Mutations in a minibinder against a CesT family chaperone

The target was a Tir chaperone (CesT) family protein from Desulfovibrionales.

Target sequence: MTLPQQAADAITSAAGWQPARPSDDGVFRFRLEEDLEMDFFSPDGRTGIFRSTLATLPDTETEADALLKTCAQRAVAASRKRKSILSIDTGRLQLHRAVRLDGLAPDMLARVASDEARAFLNDLAWWQAQTGSKPGQAAAPSPFSLSGFGGSWSPGR

Starting minibinder: NLPPYYSEEERKEIYKKVKKALKEKGFDVSNFSSDPELSPNLIILVYKGKIYVYYIFKKKKVFLKIN

Predicted structure:
């Protein structure tokens, strides 16, 4: 079993999700809610990358420049507490976070993968609020929260 | 700072351009080690062939768009 598969299994097990299988491109895709999605992949088999899309960038250069300046300013402000990183791919503003998978005992790999997934999801929620890319408010709160990976979170009803 | 799937060569070229531009703006780039990803005050975004840089150091700040 590959290290990325072991990490994905640890994440799904910790979250109580169905086991994930990678797509043909090697990407594990986690749909947490209709508007909350997280990819996990490892190009070298040794470093795992969490990734999600925050927004599609405007086609207008002036609007794109203004948005990117604002995002960059907020990224510096958040950098002490939030280690997930902005990037751009194919006209999309994305958030990503790397985690080293190799050199760990299996139980440490499971804990590190789960902890890093939770940290990424917390950063993602924060960035969604910053970029105005929040999904429309659902009719009811989700029972799954971004801190559900071993936090003391109790779902309301 | 840059997505982890950028090649080492791509990273070096981007950081070289960023260091040059910041030096031309009067910033001290001597702390730009071989790994500028360790600078929490530096944001680099690449879009449509342009490099967007936001950098803050010692009360100076700059936002640059580099070809």
């Amino acid at each position: 079993m590959t290290l990325p598969q072991q990490a994905a299994d640890a994440i799904t097990s910790a979250a109580g999700w169905q086991p994930a299988r990678p797509s043909d491109d090697g990407v594990f895709r986690f749909r947490l809610e209709e508007d909350l999605e997280m990819d996990f992949f490892s190009p070298d088999g040794r470093t795992g990358i969490f990734r999600s899309t925050l927004a599609t960038l405007p086609d207008t250069e002036t609007e794109a420049d203004a948005l990117l300046k604002t995002c960059a300013q907020r990224a510096v402000a958040a950098s002490r507490k939030r280690k997930s990183i902005l990037s751009i791919d194919t006209g999309r503003l994305q958030l990503h976070r790397a985690v080293r998978l190799d050199g760990l005992a299996p139980d440490m790999l499971a804990r590190v993968a789960s902890d890093e997934a939770r940290a990424f999801l917390n950063d993602l929620a924060w960035w969604q609020a910053q970029t105005g890319s929040k999904p429309g408010q659902a009719a009811a709160p989700s029972p799954f929260s971004l801190s559900g990976f071993g936090g003391s979170w109790s779902p309301g009803r | 700072n840059l997505p982890p799937y950028y090649s080492e060569e791509e990273r070096k070229e981007i950081y070289k351009k960023v260091k040059k531009a910041l030096k031309e703006k009067g910033f001290d780039v001597s702390n730009f080690s071989s790994d500028p990803e360790l600078s929490p005050n530096l944001i680099i975004l690449v879009y449509k062939g342009k490099i967007y840089v936001y950098y803050i150091f010692k009360k100076k700040k700059v936002f640059l768009k580099i070809n």

All structures and outcomes here were computed, and none was measured in an assay.

1. The mutation F63→D replaced a ring on the binder's third strand that lay against target K69. When it was made, predicted binding was far poorer. No reliable complex emerged. Although aspartate can pair with lysine, this position probably needed a broad nonpolar surface against the lysine's hydrocarbon chain.

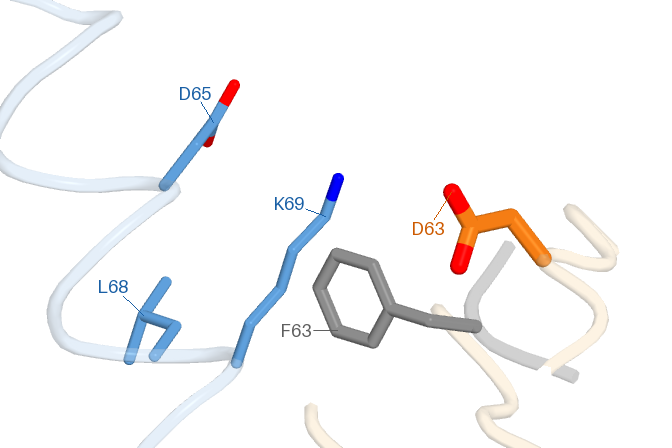
F63→D near target D65, L68 and K69, with the old side chain gray, the new one orange and target residues blue. Here and below, any dashes link polar atoms that lie close in one sampled model; a bond that most other predictions lack is treated as absent in the text.

2. In E37→L/I56→L, the binder's loop glutamate had no stable partner, and its second-strand isoleucine only grazed target V76. This variant and the running best were predicted to bind about equally. L37 also found no partner. L56 met V76 more fully, but binder L45 lost target L68, possibly offsetting the gain.

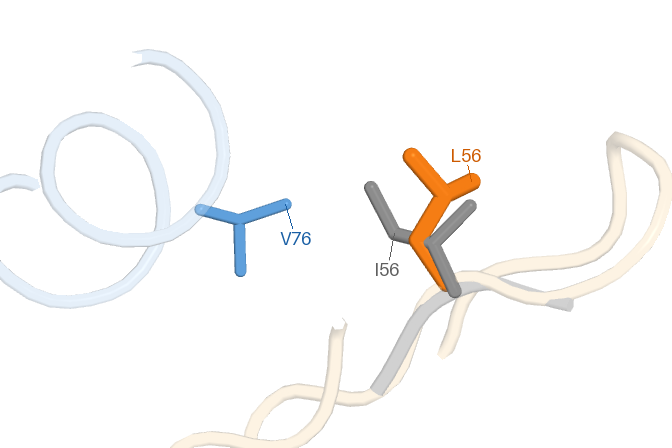
I56→L beside target V76.

3. Y52→E removed a second-strand tyrosine that rested against target D65 and L68 and hydrogen-bonded to D65. With glutamate in place, predicted binding fell steeply. The binder could not be placed reliably, plausibly because an acid now faced D65 and no ring covered L68.

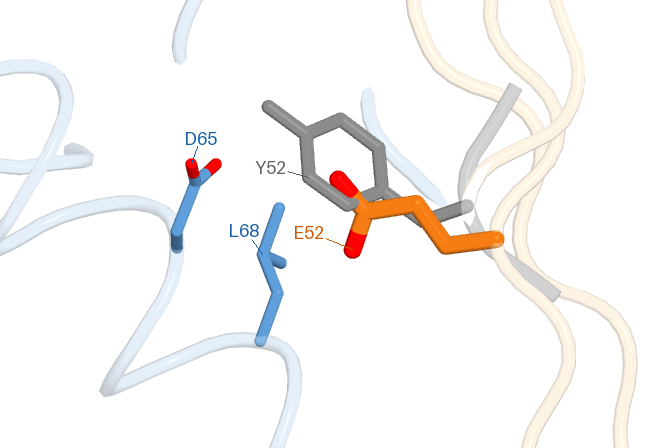
Y52→E with target D65 and L68.

4. Y47→M altered a first-strand residue nestled among target L57, A64, L68 and I88. With this mutation, binding was expected to be poorer. Methionine retained only I88, although binder K50 gained a salt bridge to target E61. The slimmer chain apparently could not fill the hydrophobic site as the ring had.

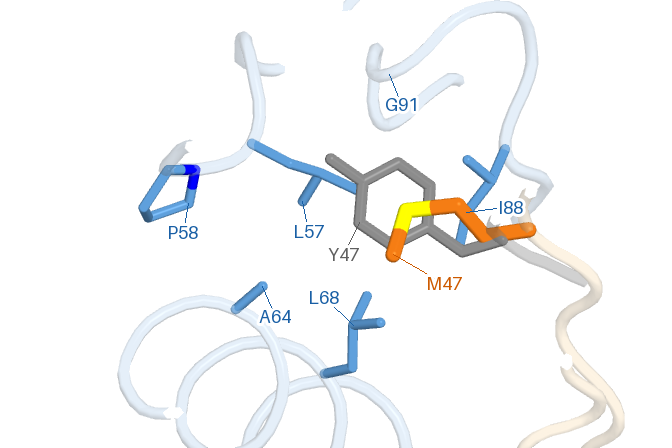
Y47→M among target L57, P58, A64, L68, I88 and G91.

5. V46→L enlarged the neighboring binder residue, which only brushed target I88. The variant was predicted to bind much like the running best. Leucine's contact was equally faint, as expected if strand alternation pointed this side chain away from the interface.

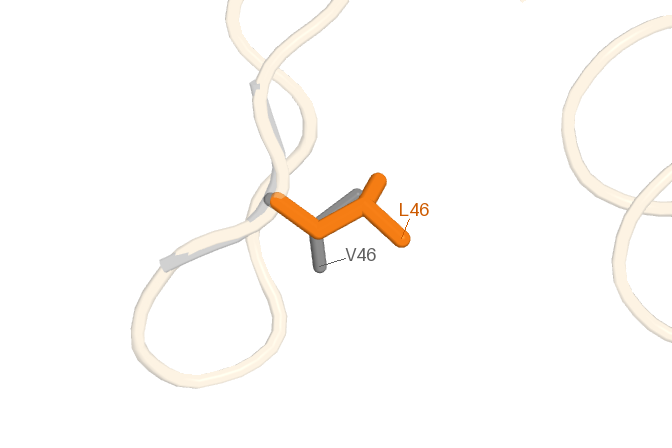
V46→L, with no target residue close enough to draw.

6. L2→S/P4→F changed the binder's N-terminal loop, where L2 skimmed target H96 and P4 lay against target I49, H96 and A98. With both in place, modelled binding fell. S2 lightly touched S87 and H96, F4 kept I49 and H96 but lost A98, and binder L45 parted from target L68. Losing proline's rigidity may have mattered, but the mutations were not tested separately.

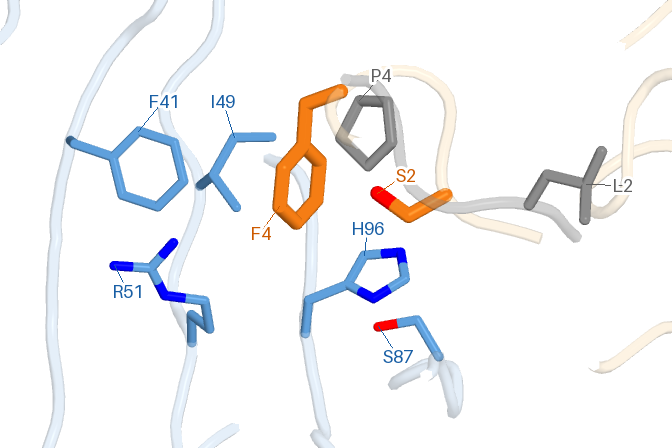
P4→F and L2→S near target F41, I49, R51, S87 and H96, with the old binder overlaid on the new pose.

7. K50→R exchanged a second-strand lysine that scarcely reached target E61. Once it was made, predicted binding was better, and the variant became the running best. Arginine lay against E61 and formed a salt bridge, while binder K48 gained another with target D59. The longer reach and broad charged tip probably suited this acidic patch.

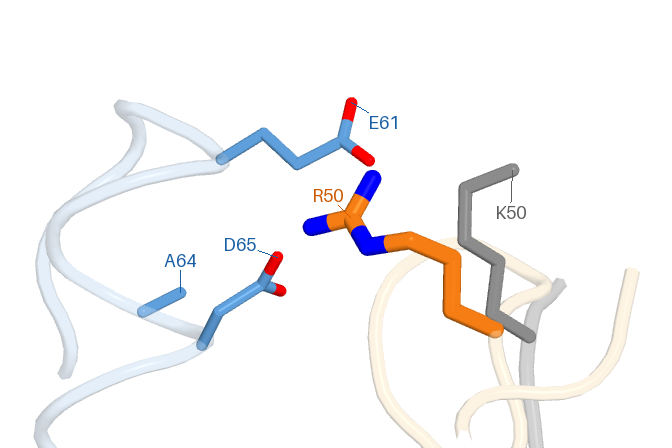
K50→R with target E61, A64 and D65.

8. In Y5→W/I43→M, the binder's loop tyrosine only skirted target S87, I88, D89 and Q94, while its first-strand isoleucine contacted target A72, A75 and V76. The variant was predicted to bind more tightly than the running best, and both mutations were kept. W5 settled against F41, I49, R51 and H96 on the target's strands, and M43 traded V76 for L86. The large indole offered a plausible source of extra burial, though its share was not isolated.

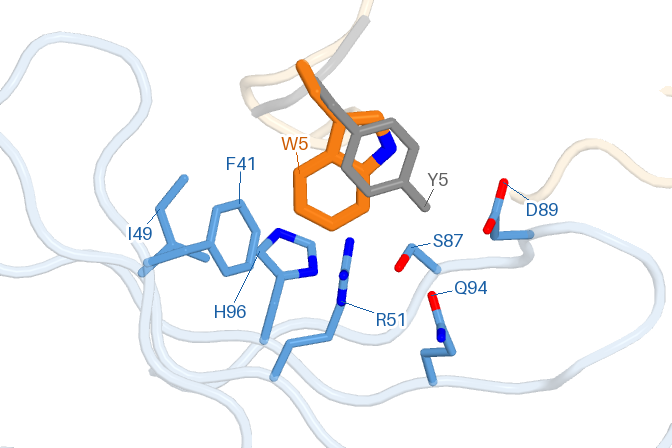
Y5→W among target F41, I49, R51, S87, D89, Q94 and H96.

9. P40→V/I56→V replaced a binder loop proline whose backbone hydrogen-bonded to target S79, and an isoleucine that now rested on target V76. With these in place, predicted binding rose, and both were carried forward. V40 preserved the hydrogen bond and fitted against S79 and R80, binder E37 formed a salt bridge with R80, and V56 drew back from V76. A better-seated loop seemed the likelier cause, but the mutations came together.

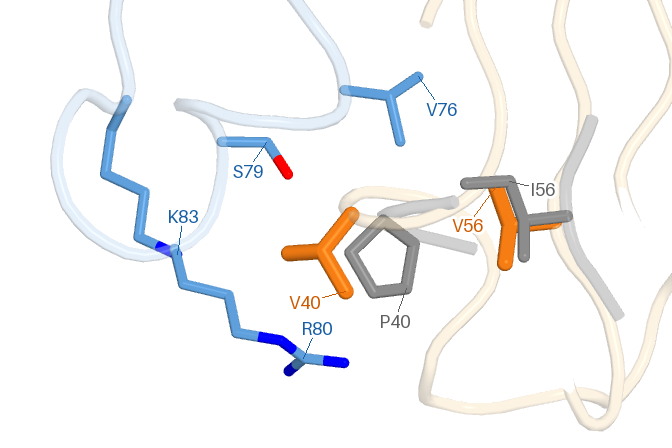
P40→V and I56→V near target V76, S79, R80 and K83.

10. In L45→M/V56→L, the binder's first-strand leucine contacted target L68, L86, S87 and I88, and its valine just reached target V76. When both were changed, expected binding was poorer. M45 kept L68 and I88 but exchanged L86 and S87 for A72, while L56 closed on V76. Since leucine at 56 had been tolerated in variant 2, suspicion fell on methionine's weaker hold on the target strand.

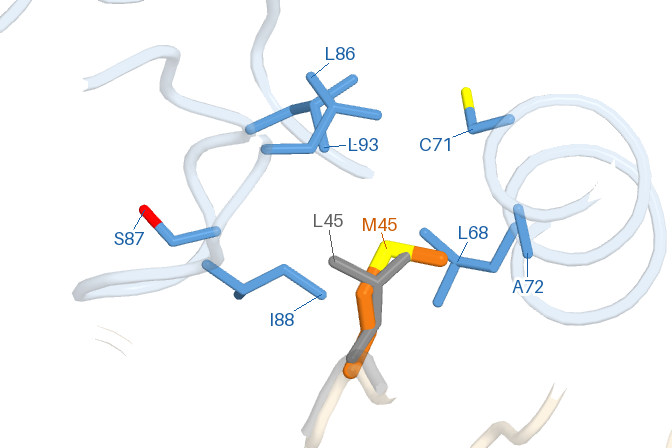
L45→M among target L68, C71, A72, L86, S87, I88 and L93.

11. E37→L/Y54→F removed the binder's salt-bridge partner for target R80 and the hydroxyl of a second-strand ring lying on target A72, Q73 and V76. The variant was predicted to bind more weakly than the running best. F54 retained those contacts, but L37 hardly touched R80, and binder V40 lost it too. E37→L had been tolerated before the bridge existed, so breaking it probably contributed, although the hydroxyl may also have mattered.

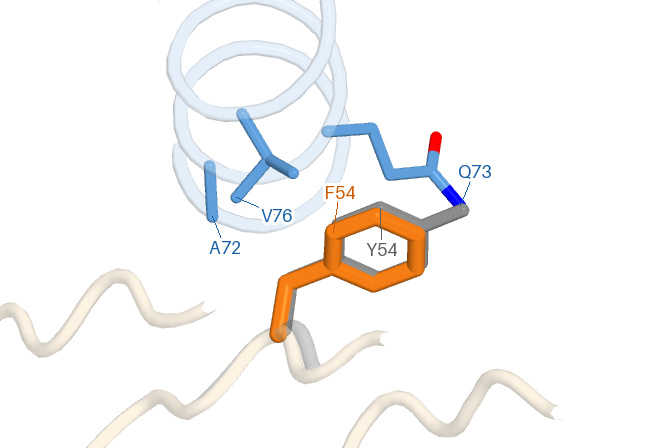
Y54→F against target A72, Q73 and V76.

12. K65→H replaced a third-strand lysine that formed salt bridges with target E61 and D65. With histidine in place, computed binding fell. H65 only grazed D65. Binder R50 gained a bridge to D65 and binder K48 a hydrogen bond to the target D59 backbone, yet these apparently could not compensate for a shorter, largely uncharged side chain.

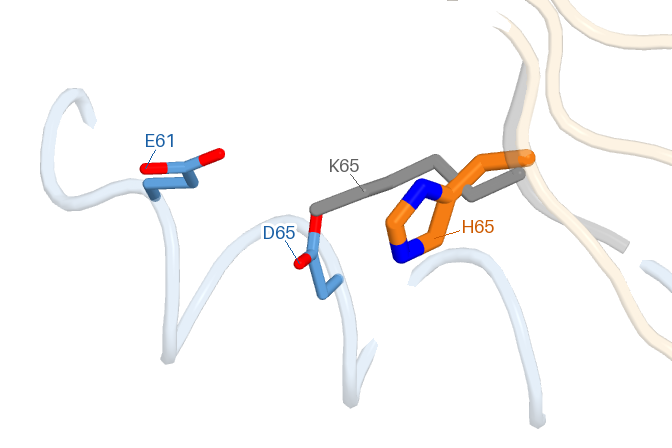
K65→H facing target E61 and D65.

13. R50→K reverted the binder arginine paired with target E61. With this mutation, binding was predicted to be comparable, and the running best kept arginine. Lysine scarcely reached E61, and binder Y47 lost its contact with target A64 and a hydrogen bond to the target P58 backbone. The contacts did not explain the tolerance; arginine's earlier advantage may have depended on the surrounding design.

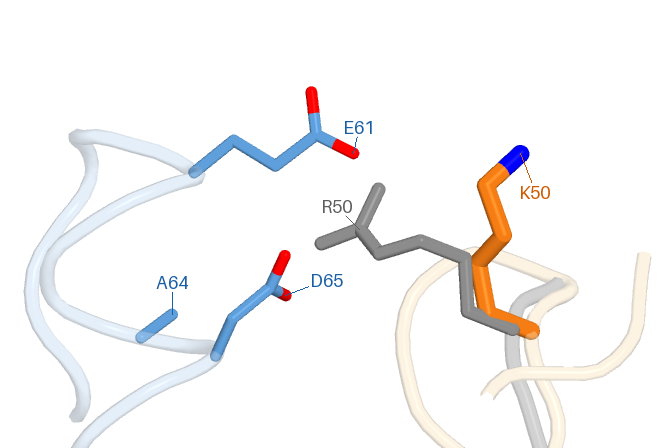
R50→K with target E61, A64 and D65.

14. M43→Q put a polar side chain where the binder's methionine met target A72, A75 and L86. The variant and the running best were predicted to bind similarly, and methionine stayed. Glutamine kept both alanines and hydrogen-bonded to the L86 backbone, while binder W5 lost target I49. A similar length and a satisfied amide probably made the exchange acceptable.

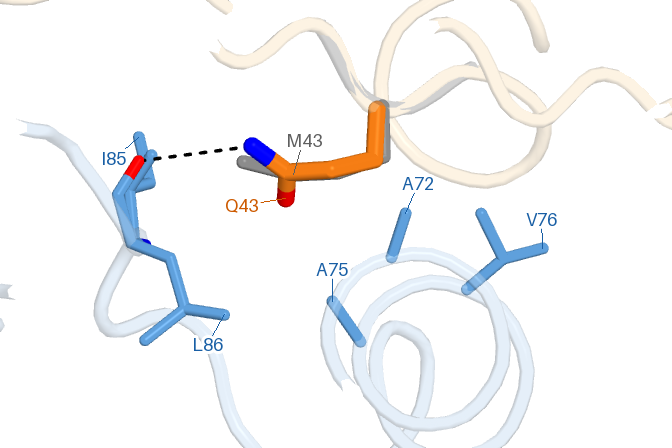
M43→Q near target A72, A75, V76, I85 and L86.

15. W5→Y/R50→G removed the binder's indole from target F41, I49, R51 and H96, and its arginine from target E61. With both in place, predicted binding fell sharply. Y5 merely brushed S87 and Q94, G50 had no lasting contact, and binder Y47 again lost P58 and A64. The tolerated lysine in variant 13 had also disturbed Y47, which pointed toward the missing tryptophan, though glycine could also have loosened the strand.

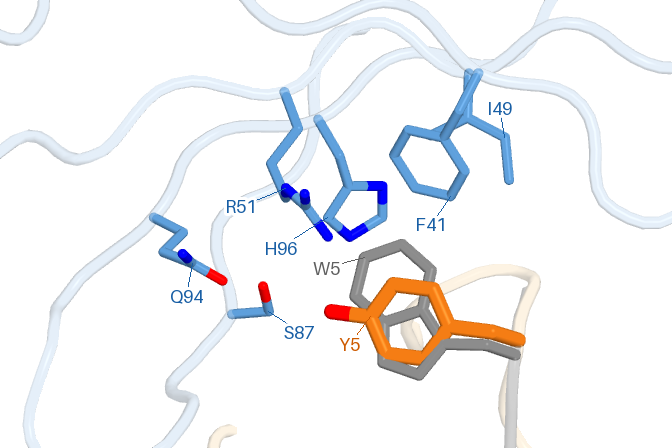
W5→Y among target F41, I49, R51, S87, Q94 and H96.

16. L45→M/Y52→R changed the binder leucine spanning target L68 and L86 to I88, and the tyrosine bonded to target D65 beside L68. When both were made, expected binding was far poorer. M45 shifted toward A72 again, and R52 formed salt bridges with E61 and D65 but abandoned L68. Binder V56 gained target V76, whereas binder P3 and W5 lost target H96, and W5 also lost I49. Charge pairing apparently could not replace the lost packing.

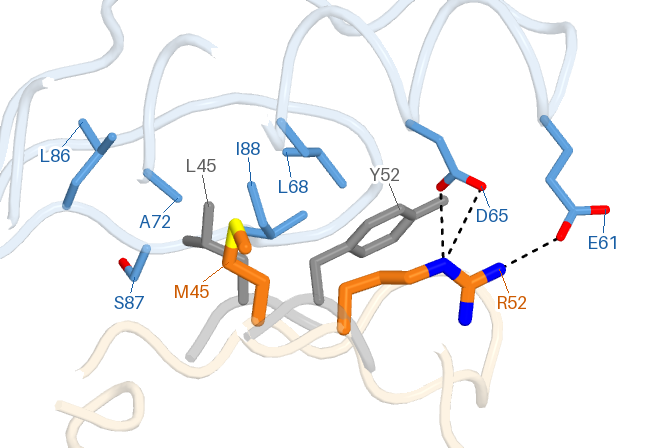
L45→M and Y52→R with target E61, D65, L68, A72, L86, S87 and I88.

17. L45→M/Y52→F altered the same binder residues, this time retaining the ring but removing its hydroxyl partner for target D65. The variant was predicted to bind far more weakly than the running best. F52 kept only L68, and M45 only L68 and A72. Binder Y47 lost target P58 and A64, although binder V56 gained target V76. The drop exceeded that of variant 10, which also carried M45, suggesting that the hydrogen bond mattered, without isolating it.

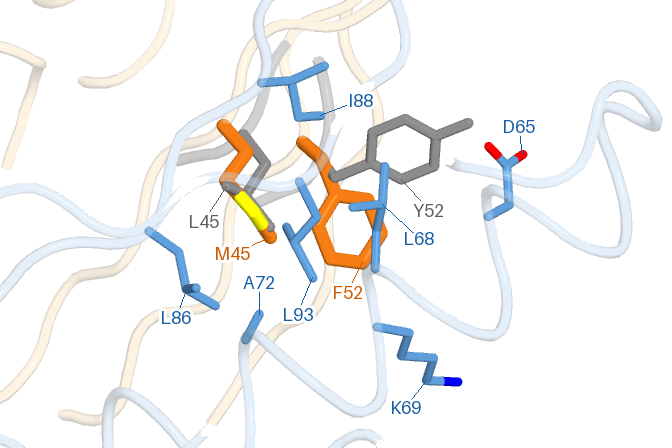
L45→M and Y52→F with target D65, L68, K69, A72, L86, I88 and L93.

The best design overall was variant 9, carrying Y5→W/P40→V/I43→M/K50→R/I56→V. Its interface was modelled with confidence, and it was predicted to bind far better than the starting design.

Final sequence: NLPPWYSEEERKEIYKKVKKALKEKGFDVSNFSSDPELSVNLMILVYKGRIYVYYVFKKKKVFLKIN

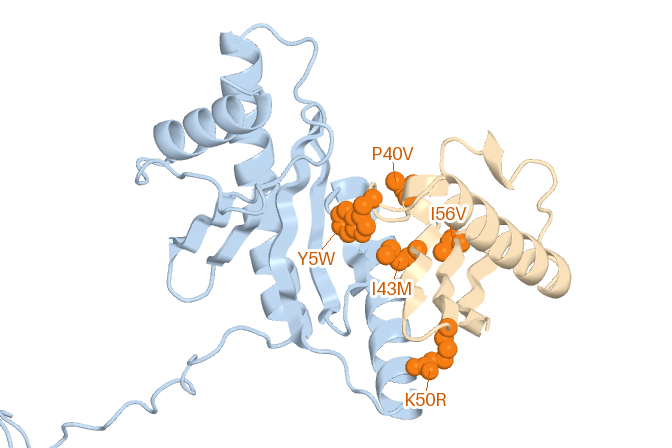
The final complex, with the target pale blue, the binder pale orange and side chains differing from the start shown as orange spheres.

The predictions favored a binder whose strands covered the target's helical surface with aromatic rings: Y47 among target L57, A64, L68 and I88, Y52 over L68 with its hydroxyl on D65, F63 against K69, and Y54 along A72, Q73 and V76. Leucine appeared best at binder position 45, linking target L68 to the strand at L86 to I88. Long basic side chains suited the target's acidic D59, E61 and D65, most clearly binder K65; position 50 accepted lysine in the final design, although arginine had helped earlier.

In the binder's loops, the predictions favored P4 and W5 against the target strands around I49 and H96, and V40 and E37 beside target S79 and R80, though this evidence came from paired mutations. Binder position 43 accepted methionine or glutamine, and positions 46 and 56 seemed to tolerate modest aliphatic changes. The predictions argued against acids at binder positions 52 and 63, losing the ring at 47 or the lysine at 65, and, less certainly, methionine at 45 or any substitute for tyrosine at 52.